The target is a YdhR family protein from Mycobacteriales.

Target sequence: MHAQLITYKPAGIDNDRYAAEFIEPFTEYFAGLDTLVTKVWFGSPDTPVHGGFYVWQNKEAMDAFMSSDAAKDIMSREYITELTSQDWPVNVPSSIRSRGLSEANAV

Starting nanobody (VHH) binder, numbered sequentially along its chain: QVQLQESGGGLVQAGGSLRLSCAASGSIDSINRAGWYRQAPGKQREFVAISIDGILRYAGSVKGRFTISRDNAKNTVYLQMNSLEPEDTAVYYCNVFANGRNYWGQGTQVTVSA

Predicted structure:
Amino acid sequence: MHAQLITYKPAGIDNDRYAAEFIEPFTEYFAGLDTLVTKVWFGSPDTPVHGGFYVWQNKEAMDAFMSSDAAKDIMSREYITELTSQDWPVNVPSSIRSRGLSEANAV
Amino acid sequence: QVQLQESGGGLVQAGGSLRLSCAASGSIDSINRAGWYRQAPGKQREFVAISIDGILRYAGSVKGRFTISRDNAKNTVYLQMNSLEPEDTAVYYCNVFANGRNYWGQGTQVTVSA
């Protein structure tokens, strides 16, 4: 398993457009992405930093996403600014013990 | 410049079907993402369907009834709407990511009568 933190700052888009044009469709995209173990979305309308914490099946799954048409679309949006990505291998036993992963997700 | 034109909206009875079309015109290399959205009177615009990276996903309220598709030779995106319900009444908007930019159509009205 491989973890990723992506952060960015939405700018120049109102909250309703951001929710409808970005949050909603990409929520469905990631829900359908079989190589994604989990994603925690963070940020609220009144916070400057938004993003997600991802757990991928492996690093290859993360790399495939980062080169996908979905990633290109996300990174091309004028209102997605200051995007950063960091990634690490997952400590699976400790993550299960502290309820960060379920045993069913720990493959 | 890319322009989107929706068509195929109208009045239909509950249980009926409609097929919406969204024709993209202008200088276009390829459609990287296709999507459909709708806005009912007094409501916020909501997501309906997306097609990207070979993944097709739908809002829960339309899953199993609506199908997004595209004809790349015609640069056209479709929404097949089956088993229509009065709650599906809205203006439907096409949204396309192409040439590194997002484009929106003007919308087409769909009205489902009981």
């Amino acid at each position: 398993m491989h973890a990723q933190l992506i952060t960015y700052k939405p700018a120049g888009i109102d909250n309703d457009r951001y929710a409808a044009e970005f949050i909603e469709p990409f929520t469905e995209y990631f829900a359908g992405l079989d190589t994604l173990v989990t994603k925690v979305w963070f940020g609220s309308p009144d916070t400057p930093v938004h993003g997600g914490f991802y757990v991928w099946q492996n690093k290859e799954a993360m790399d495939a996403f980062m080169s996908s048409d979905a990633a290109k679309d996300i990174m091309s949006r004028e209102y997605i600014t200051e995007l950063t990505s960091q990634d690490w291998p997952v400590n699976v036993p400790s993550s299960i013990r502290s309820r960060g992963l379920s045993e069913a997700n720990a493959v | 410049q890319v322009q989107l034109q929706e068509s195929g909206g109208g009045l239909v009875q509950a249980g009926g079907s409609l097929r919406l079309s969204c024709a993209a015109s202008g200088s276009i290399d390829s459609i990287n993402r296709a999507g459909w959205y709708r806005q009912a009177p007094g409501k916020q615009r909501e997501f309906v369907a997306i097609s990207i990276d070979g993944i097709l996903r739908y809002a829960g309220s339309v899953k199993g009834r609506f199908t997004i598709s595209r004809d790349n030779a015609k640069n056209t995106v479709y929404l097949q709407m089956n088993s229509l319900e009065p709650e599906d009444t809205a203006v439907y908007y096409c949204n396309v990511f192409a040439n590194g930019r997002n484009y929106w159509g003007q919308g087409t009205q769909v009205t489902v009568s009981a």

Every structure and outcome described here is a computed prediction, and none comes from a measurement.

## Variant 1: p.Arg57Glu

What happens when p.Arg57Glu reverses a charge in the binder's CDR2?

Result: The change is predicted to weaken binding, so the starting design remains the incumbent. Arg57 forms a salt bridge with target Glu28, hydrogen-bonds to its backbone, and lies against target Ala31 and Gly32. The variant cannot be placed reliably on the target, plausibly because glutamate turns attraction to Glu28 into repulsion.

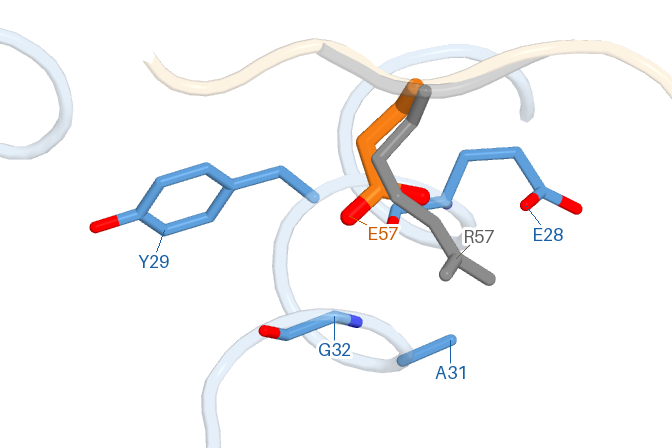
The p.Arg57Glu variant is overlaid on the incumbent's pose, with the old side chain in gray, the new one in orange, and target Glu28, Tyr29, Ala31 and Gly32 in blue. Here and below, any dashes link polar atoms that lie close in one sampled model; the description keeps to bonds found in a majority of the models.

## Variant 2: p.Ile55Phe

How does CDR2 respond to p.Ile55Phe, which trades a branched hydrophobic side chain for an aromatic one?

Result: Predicted binding is reduced, and Ile55 stays. The isoleucine rests against target Tyr29 and Leu33, whereas the variant has no dependable modelled position. A broad, rigid ring may fit this hydrophobic patch poorly.

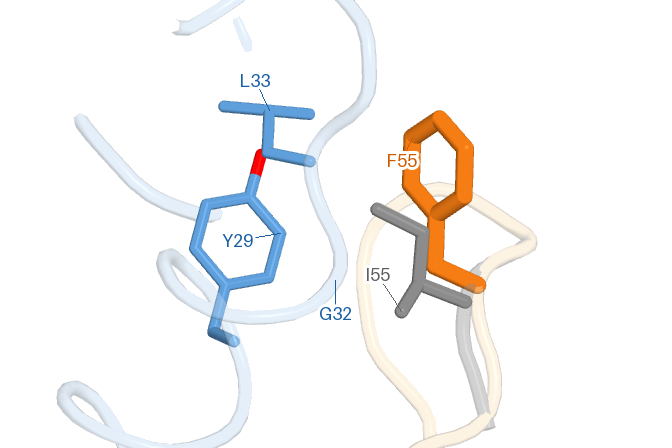
The p.Ile55Phe change is shown with target Tyr29, Gly32 and Leu33.

## Variant 3: p.Phe97Ala

What follows when p.Phe97Ala removes an aromatic ring from CDR3?

Result: This is expected to enhance affinity greatly, and the variant becomes the incumbent. Phe97 presses against target Lys72, Asp73 and Ser76, while alanine only grazes Asp73. The ring probably crowds these polar residues or screens them from water without offering hydrogen bonds in return. A contact can cost more than it contributes.

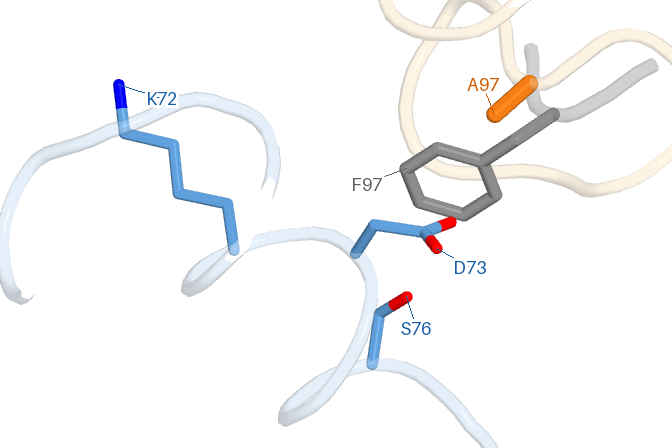
The p.Phe97Ala change appears beside target Lys72, Asp73 and Ser76.

## Variant 4: p.Asn102His

Also in CDR3, what does p.Asn102His do by replacing an amide with an imidazole ring?

Result: It is predicted to destabilize the complex severely and is discarded. Asn102 has no lasting contact with the target, while histidine hydrogen-bonds to target Asp73 and leans on Arg77. These added contacts do not explain the loss, although histidine might disturb binder Arg33, which also pairs with Asp73.

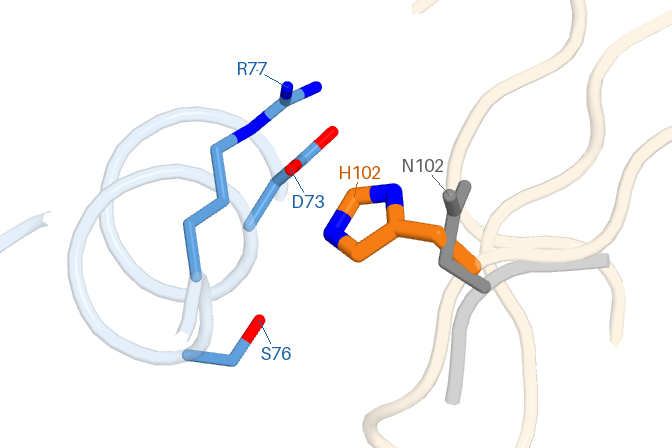
Target Asp73, Ser76 and Arg77 are drawn with p.Asn102His.

## Variant 5: p.Ala34Gly

Does it matter if p.Ala34Gly takes a single methyl group out of CDR1?

Result: The change is expected to reduce affinity, so Ala34 is kept. Neither residue steadily touches the target, and a contact gained between binder Tyr37 and target Glu21 does not account for the decline. Glycine may loosen the binder's own structure.

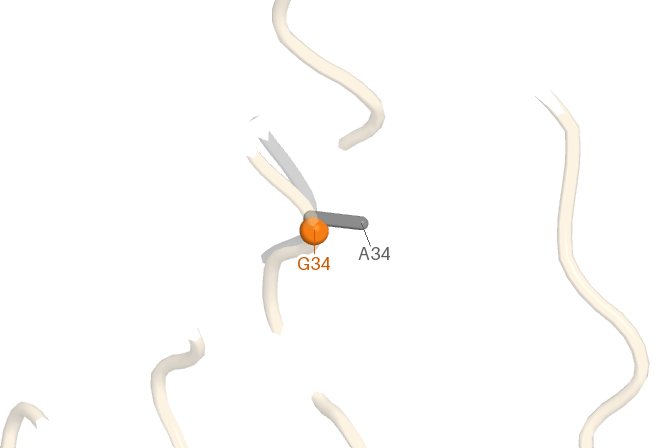
The p.Ala34Gly change is shown with no target residue near enough to draw.

## Variant 6: p.Asp53Ile

What is the effect of p.Asp53Ile, which makes an acidic CDR2 position hydrophobic?

Result: Predicted binding is sharply reduced, and the incumbent stands. Although Asp53 sits near the like charge of target Asp69, it hydrogen-bonds to target Tyr29 and to the backbone of Asp69 and Ala70. An isoleucine side chain cannot make these bonds, which may be why the variant's placement is uncertain.

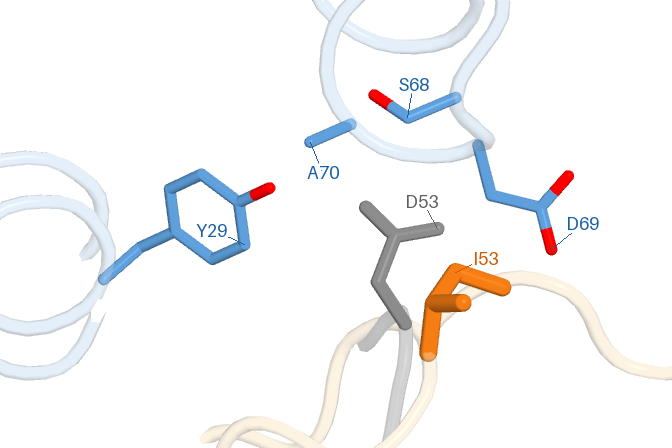
The p.Asp53Ile variant is laid onto the incumbent's pose beside target Tyr29, Ser68, Asp69 and Ala70.

## Variant 7: p.Asp53Thr

How does a small, neutral, polar side chain fare at the same position, in p.Asp53Thr?

Result: This too is predicted to weaken binding greatly, and Asp53 remains. Again no reliable bound arrangement emerges. Threonine can form hydrogen bonds, but its lone hydroxyl probably lacks the reach and geometry with which the carboxylate engages both Tyr29 and the backbone of the target.

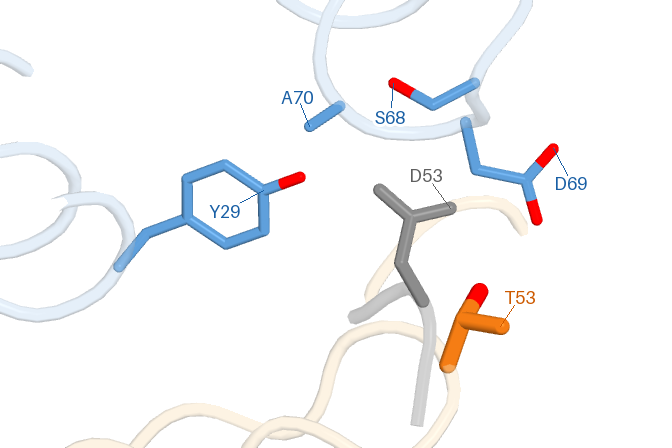
The p.Asp53Thr variant is superimposed on the incumbent's pose, with target Tyr29, Ser68, Asp69 and Ala70.

## Variant 8: p.Ser30Arg

What comes of adding a long, positive side chain to CDR1 with p.Ser30Arg?

Result: The change is predicted to stabilize the complex and joins Ala97 in the incumbent. Serine makes no steady contact, but arginine reaches target Asp69 to form a salt bridge, the likely source of the gain. Binder Tyr37 also settles against target Glu21.

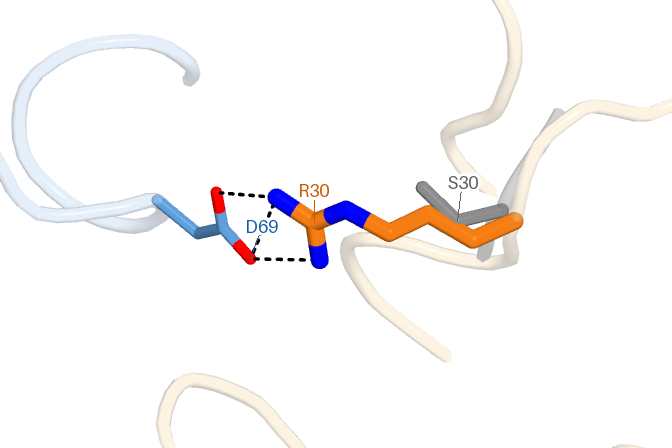
The p.Ser30Arg change is drawn with target Asp69.

## Variant 9: p.Asn32Ser

Nearby in CDR1, what happens when p.Asn32Ser shortens a polar side chain?

Result: Predicted binding is improved, and Ser32 is carried forward. Asparagine only brushes target Asp69, whereas serine sits against it. The smaller residue may let the loop fit more closely to the target.

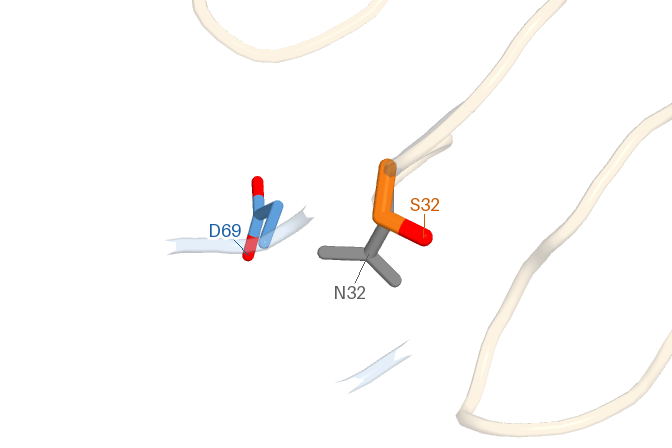
Target Asp69 is shown next to p.Asn32Ser.

## Variant 10: p.Tyr58Arg

How does p.Tyr58Arg, which exchanges a CDR2 aromatic ring for a positive charge, affect the complex?

Result: Predicted binding is essentially unchanged, so the incumbent keeps Tyr58. Both residues make only glancing contact with target Glu28, and arginine forms no salt bridge. An opposite charge seems to need suitable placement before it helps.

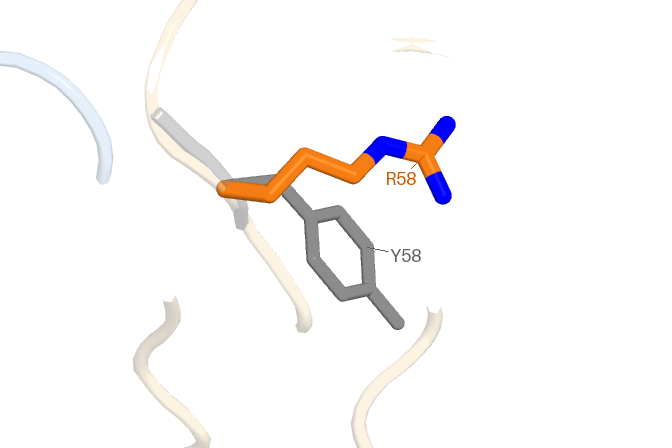
The p.Tyr58Arg change appears without target residues, none being close enough to draw.

## Variant 11: p.Ser32Tyr

What if p.Ser32Tyr keeps this CDR1 hydroxyl but carries it on an aromatic ring?

Result: The change is expected to reduce affinity substantially and is dropped. Tyrosine retains the contact with target Asp69 and extends to Lys72, while binder Arg30 now lies near that same positive lysine. The added bulk may shift the loop and bring on charge repulsion.

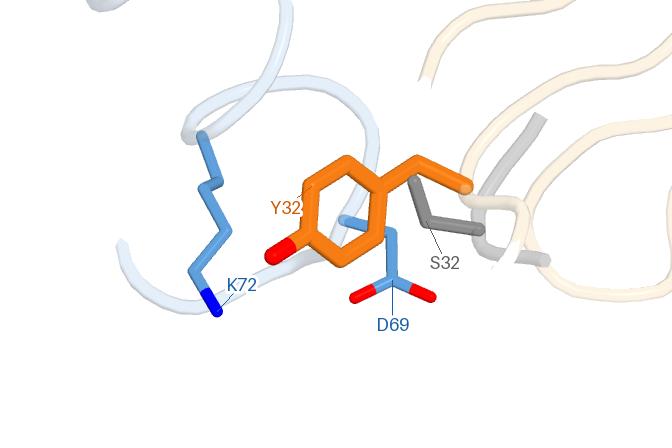
The p.Ser32Tyr change is seen with target Asp69 and Lys72.

## Variant 12: p.Ile55Pro

What does p.Ile55Pro do by constraining the CDR2 backbone?

Result: Proline is predicted to destabilize the complex, and Ile55 is retained. The position loses its contacts with target Tyr29 and Leu33. Binder Asp53 also stops resting on Tyr29, and binder Arg57 loses its salt bridge to target Glu28 and its contact with Ala31. Binder Ile50, Ile52 and Asp53 gain packing against target Pro25, Asp73 and Ser68, respectively, but apparently too little to compensate.

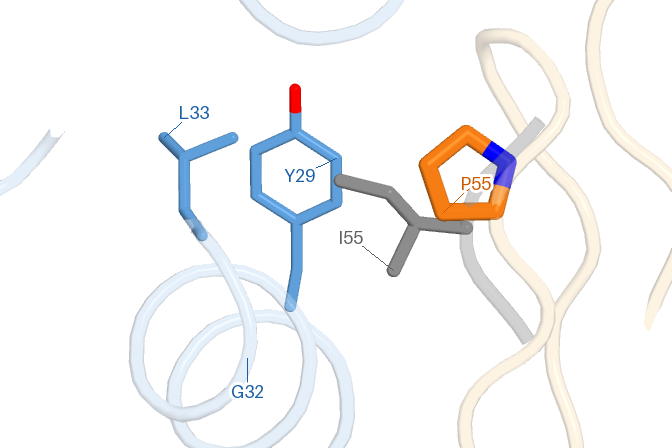
Target Tyr29, Gly32 and Leu33 accompany p.Ile55Pro.

## Variant 13: p.Arg33His

How does CDR1 take p.Arg33His, which introduces a shorter, mostly neutral side chain?

Result: Predicted binding is greatly reduced, so Arg33 stays. Arginine forms a salt bridge with target Asp73, despite the nearby positive charge of target Arg77. Histidine lies against target Pro25 instead.

Some new packing appears elsewhere, but binder Ser32 and Tyr37 lose their contacts with target Asp69 and Glu21, and binder Gln44 loses its hydrogen bond to target Asp16. Such scattered losses suggest that the salt bridge helps orient the whole binder.

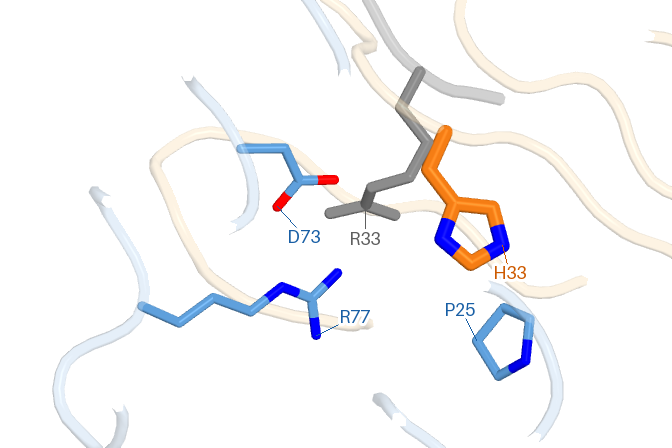
The p.Arg33His change is shown with target Pro25, Asp73 and Arg77.

## Variant 14: p.Arg30Ile

What happens when p.Arg30Ile puts a branched hydrophobic residue at this CDR1 position?

Result: The change is predicted to weaken binding and is not adopted. The salt bridge to target Asp69 disappears, isoleucine finds no steady partner, and binder Tyr37 comes away from target Glu21. Together with the earlier serine, this suggests that position 30 benefits from arginine's charge and reach.

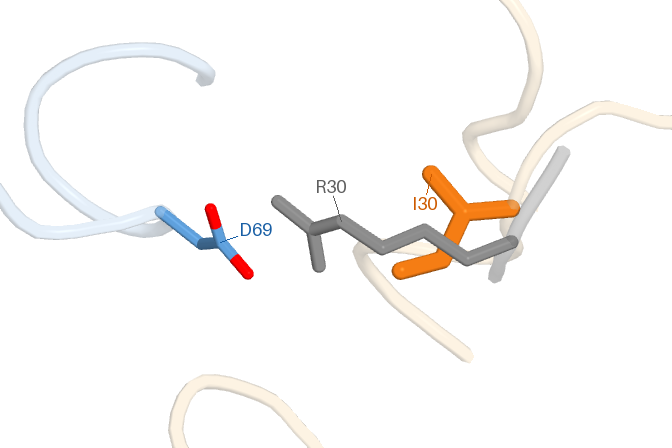
The p.Arg30Ile change appears with target Asp69.

## Variant 15: p.Ile55Arg

How does a long, flexible, charged side chain compare with isoleucine in CDR2, in p.Ile55Arg?

Result: Predicted binding is about the same, and the incumbent holds. Arginine still lies against target Tyr29 and Leu33, presumably using the hydrocarbon part of its side chain. Other contacts shift much as they do with proline, including loss of the salt bridge from binder Arg57, and binder Asp53 also loses a hydrogen bond to target Ser68. Continued coverage of the hydrophobic patch may be what separates arginine from proline.

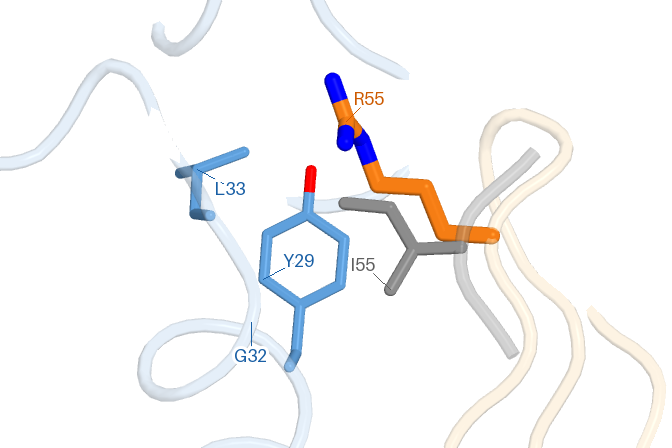
The p.Ile55Arg change is drawn beside target Tyr29, Gly32 and Leu33.

## Variant 16: p.Leu56Glu

What follows from adding a negative charge to CDR2 with p.Leu56Glu?

Result: The change is expected to leave affinity roughly as it is, and Leu56 stays. Neither side chain has a persistent contact with the target, which probably explains why an acid is tolerated here against so acidic a partner.

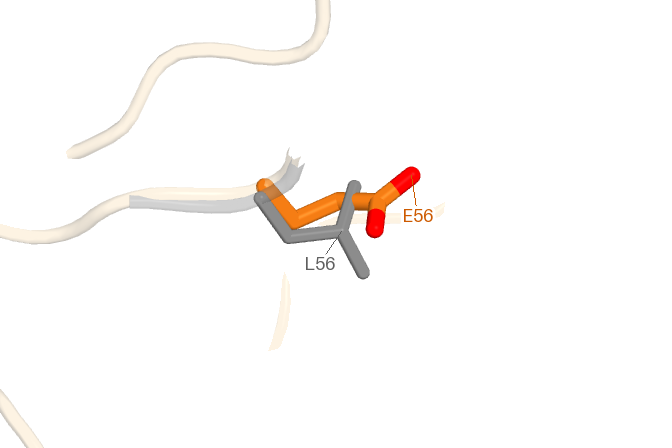
No target residue is near enough to appear with p.Leu56Glu.

## Variant 17: p.Ser32Arg

What does another positive charge in CDR1 do, introduced by p.Ser32Arg?

Result: It is predicted to destabilize the complex strongly, and Ser32 is kept. Arginine preserves the contact with target Asp69 and adds a salt bridge to it, but also approaches the like charge of target Lys72. Crowding and repulsion probably outweigh the new attraction, consistent with serine outperforming every larger residue tried here.

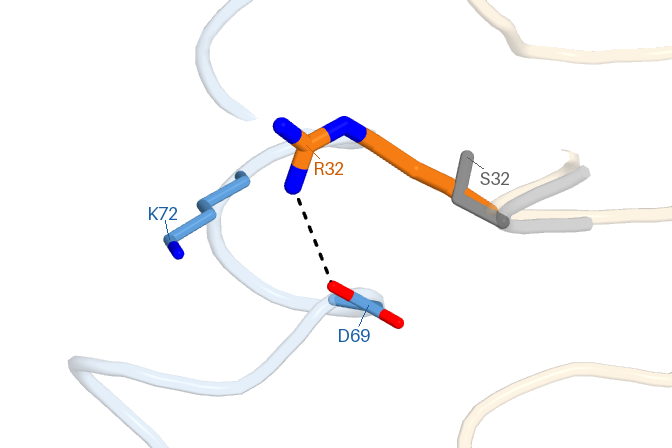
Target Asp69 and Lys72 are shown with p.Ser32Arg.

## The final design

The best design combines p.Ser30Arg, p.Asn32Ser and p.Phe97Ala, and its predicted binding is greatly improved over the start, with a confidently modelled interface.

Final sequence: QVQLQESGGGLVQAGGSLRLSCAASGSIDRISRAGWYRQAPGKQREFVAISIDGILRYAGSVKGRFTISRDNAKNTVYLQMNSLEPEDTAVYYCNVAANGRNYWGQGTQVTVSA

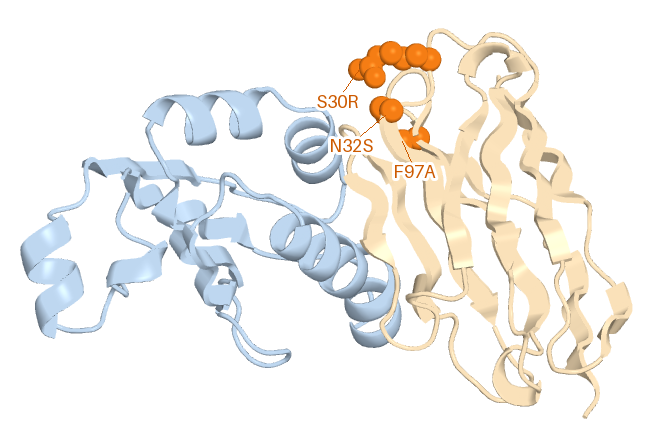
The whole final complex shows the target in pale blue, the binder in pale orange, and the side chains that differ from the start as orange spheres.

## What this target wants from a binder

The predictions favor well-placed positive charges against this acidic surface: binder Arg30 for target Asp69, Arg33 for Asp73, and Arg57 for Glu28. They also favor aspartate at binder position 53, apparently for its hydrogen bonds, and small side chains at positions 32 and 97. Position 55 does best with a residue that can lie along target Tyr29 and Leu33, as isoleucine and arginine do.

Binder Ile52 and framework residues Tyr37, Gln44, Phe47 and Trp104 complete the modelled interface, though no variant tests them.

The predictions disfavor bulky residues near target Lys72, phenylalanine or proline at binder position 55, glycine at 34, and histidine at 33 or 102. Extra contacts alone do not improve predicted binding, so a side chain's size and charge should suit all of its neighbors on the target.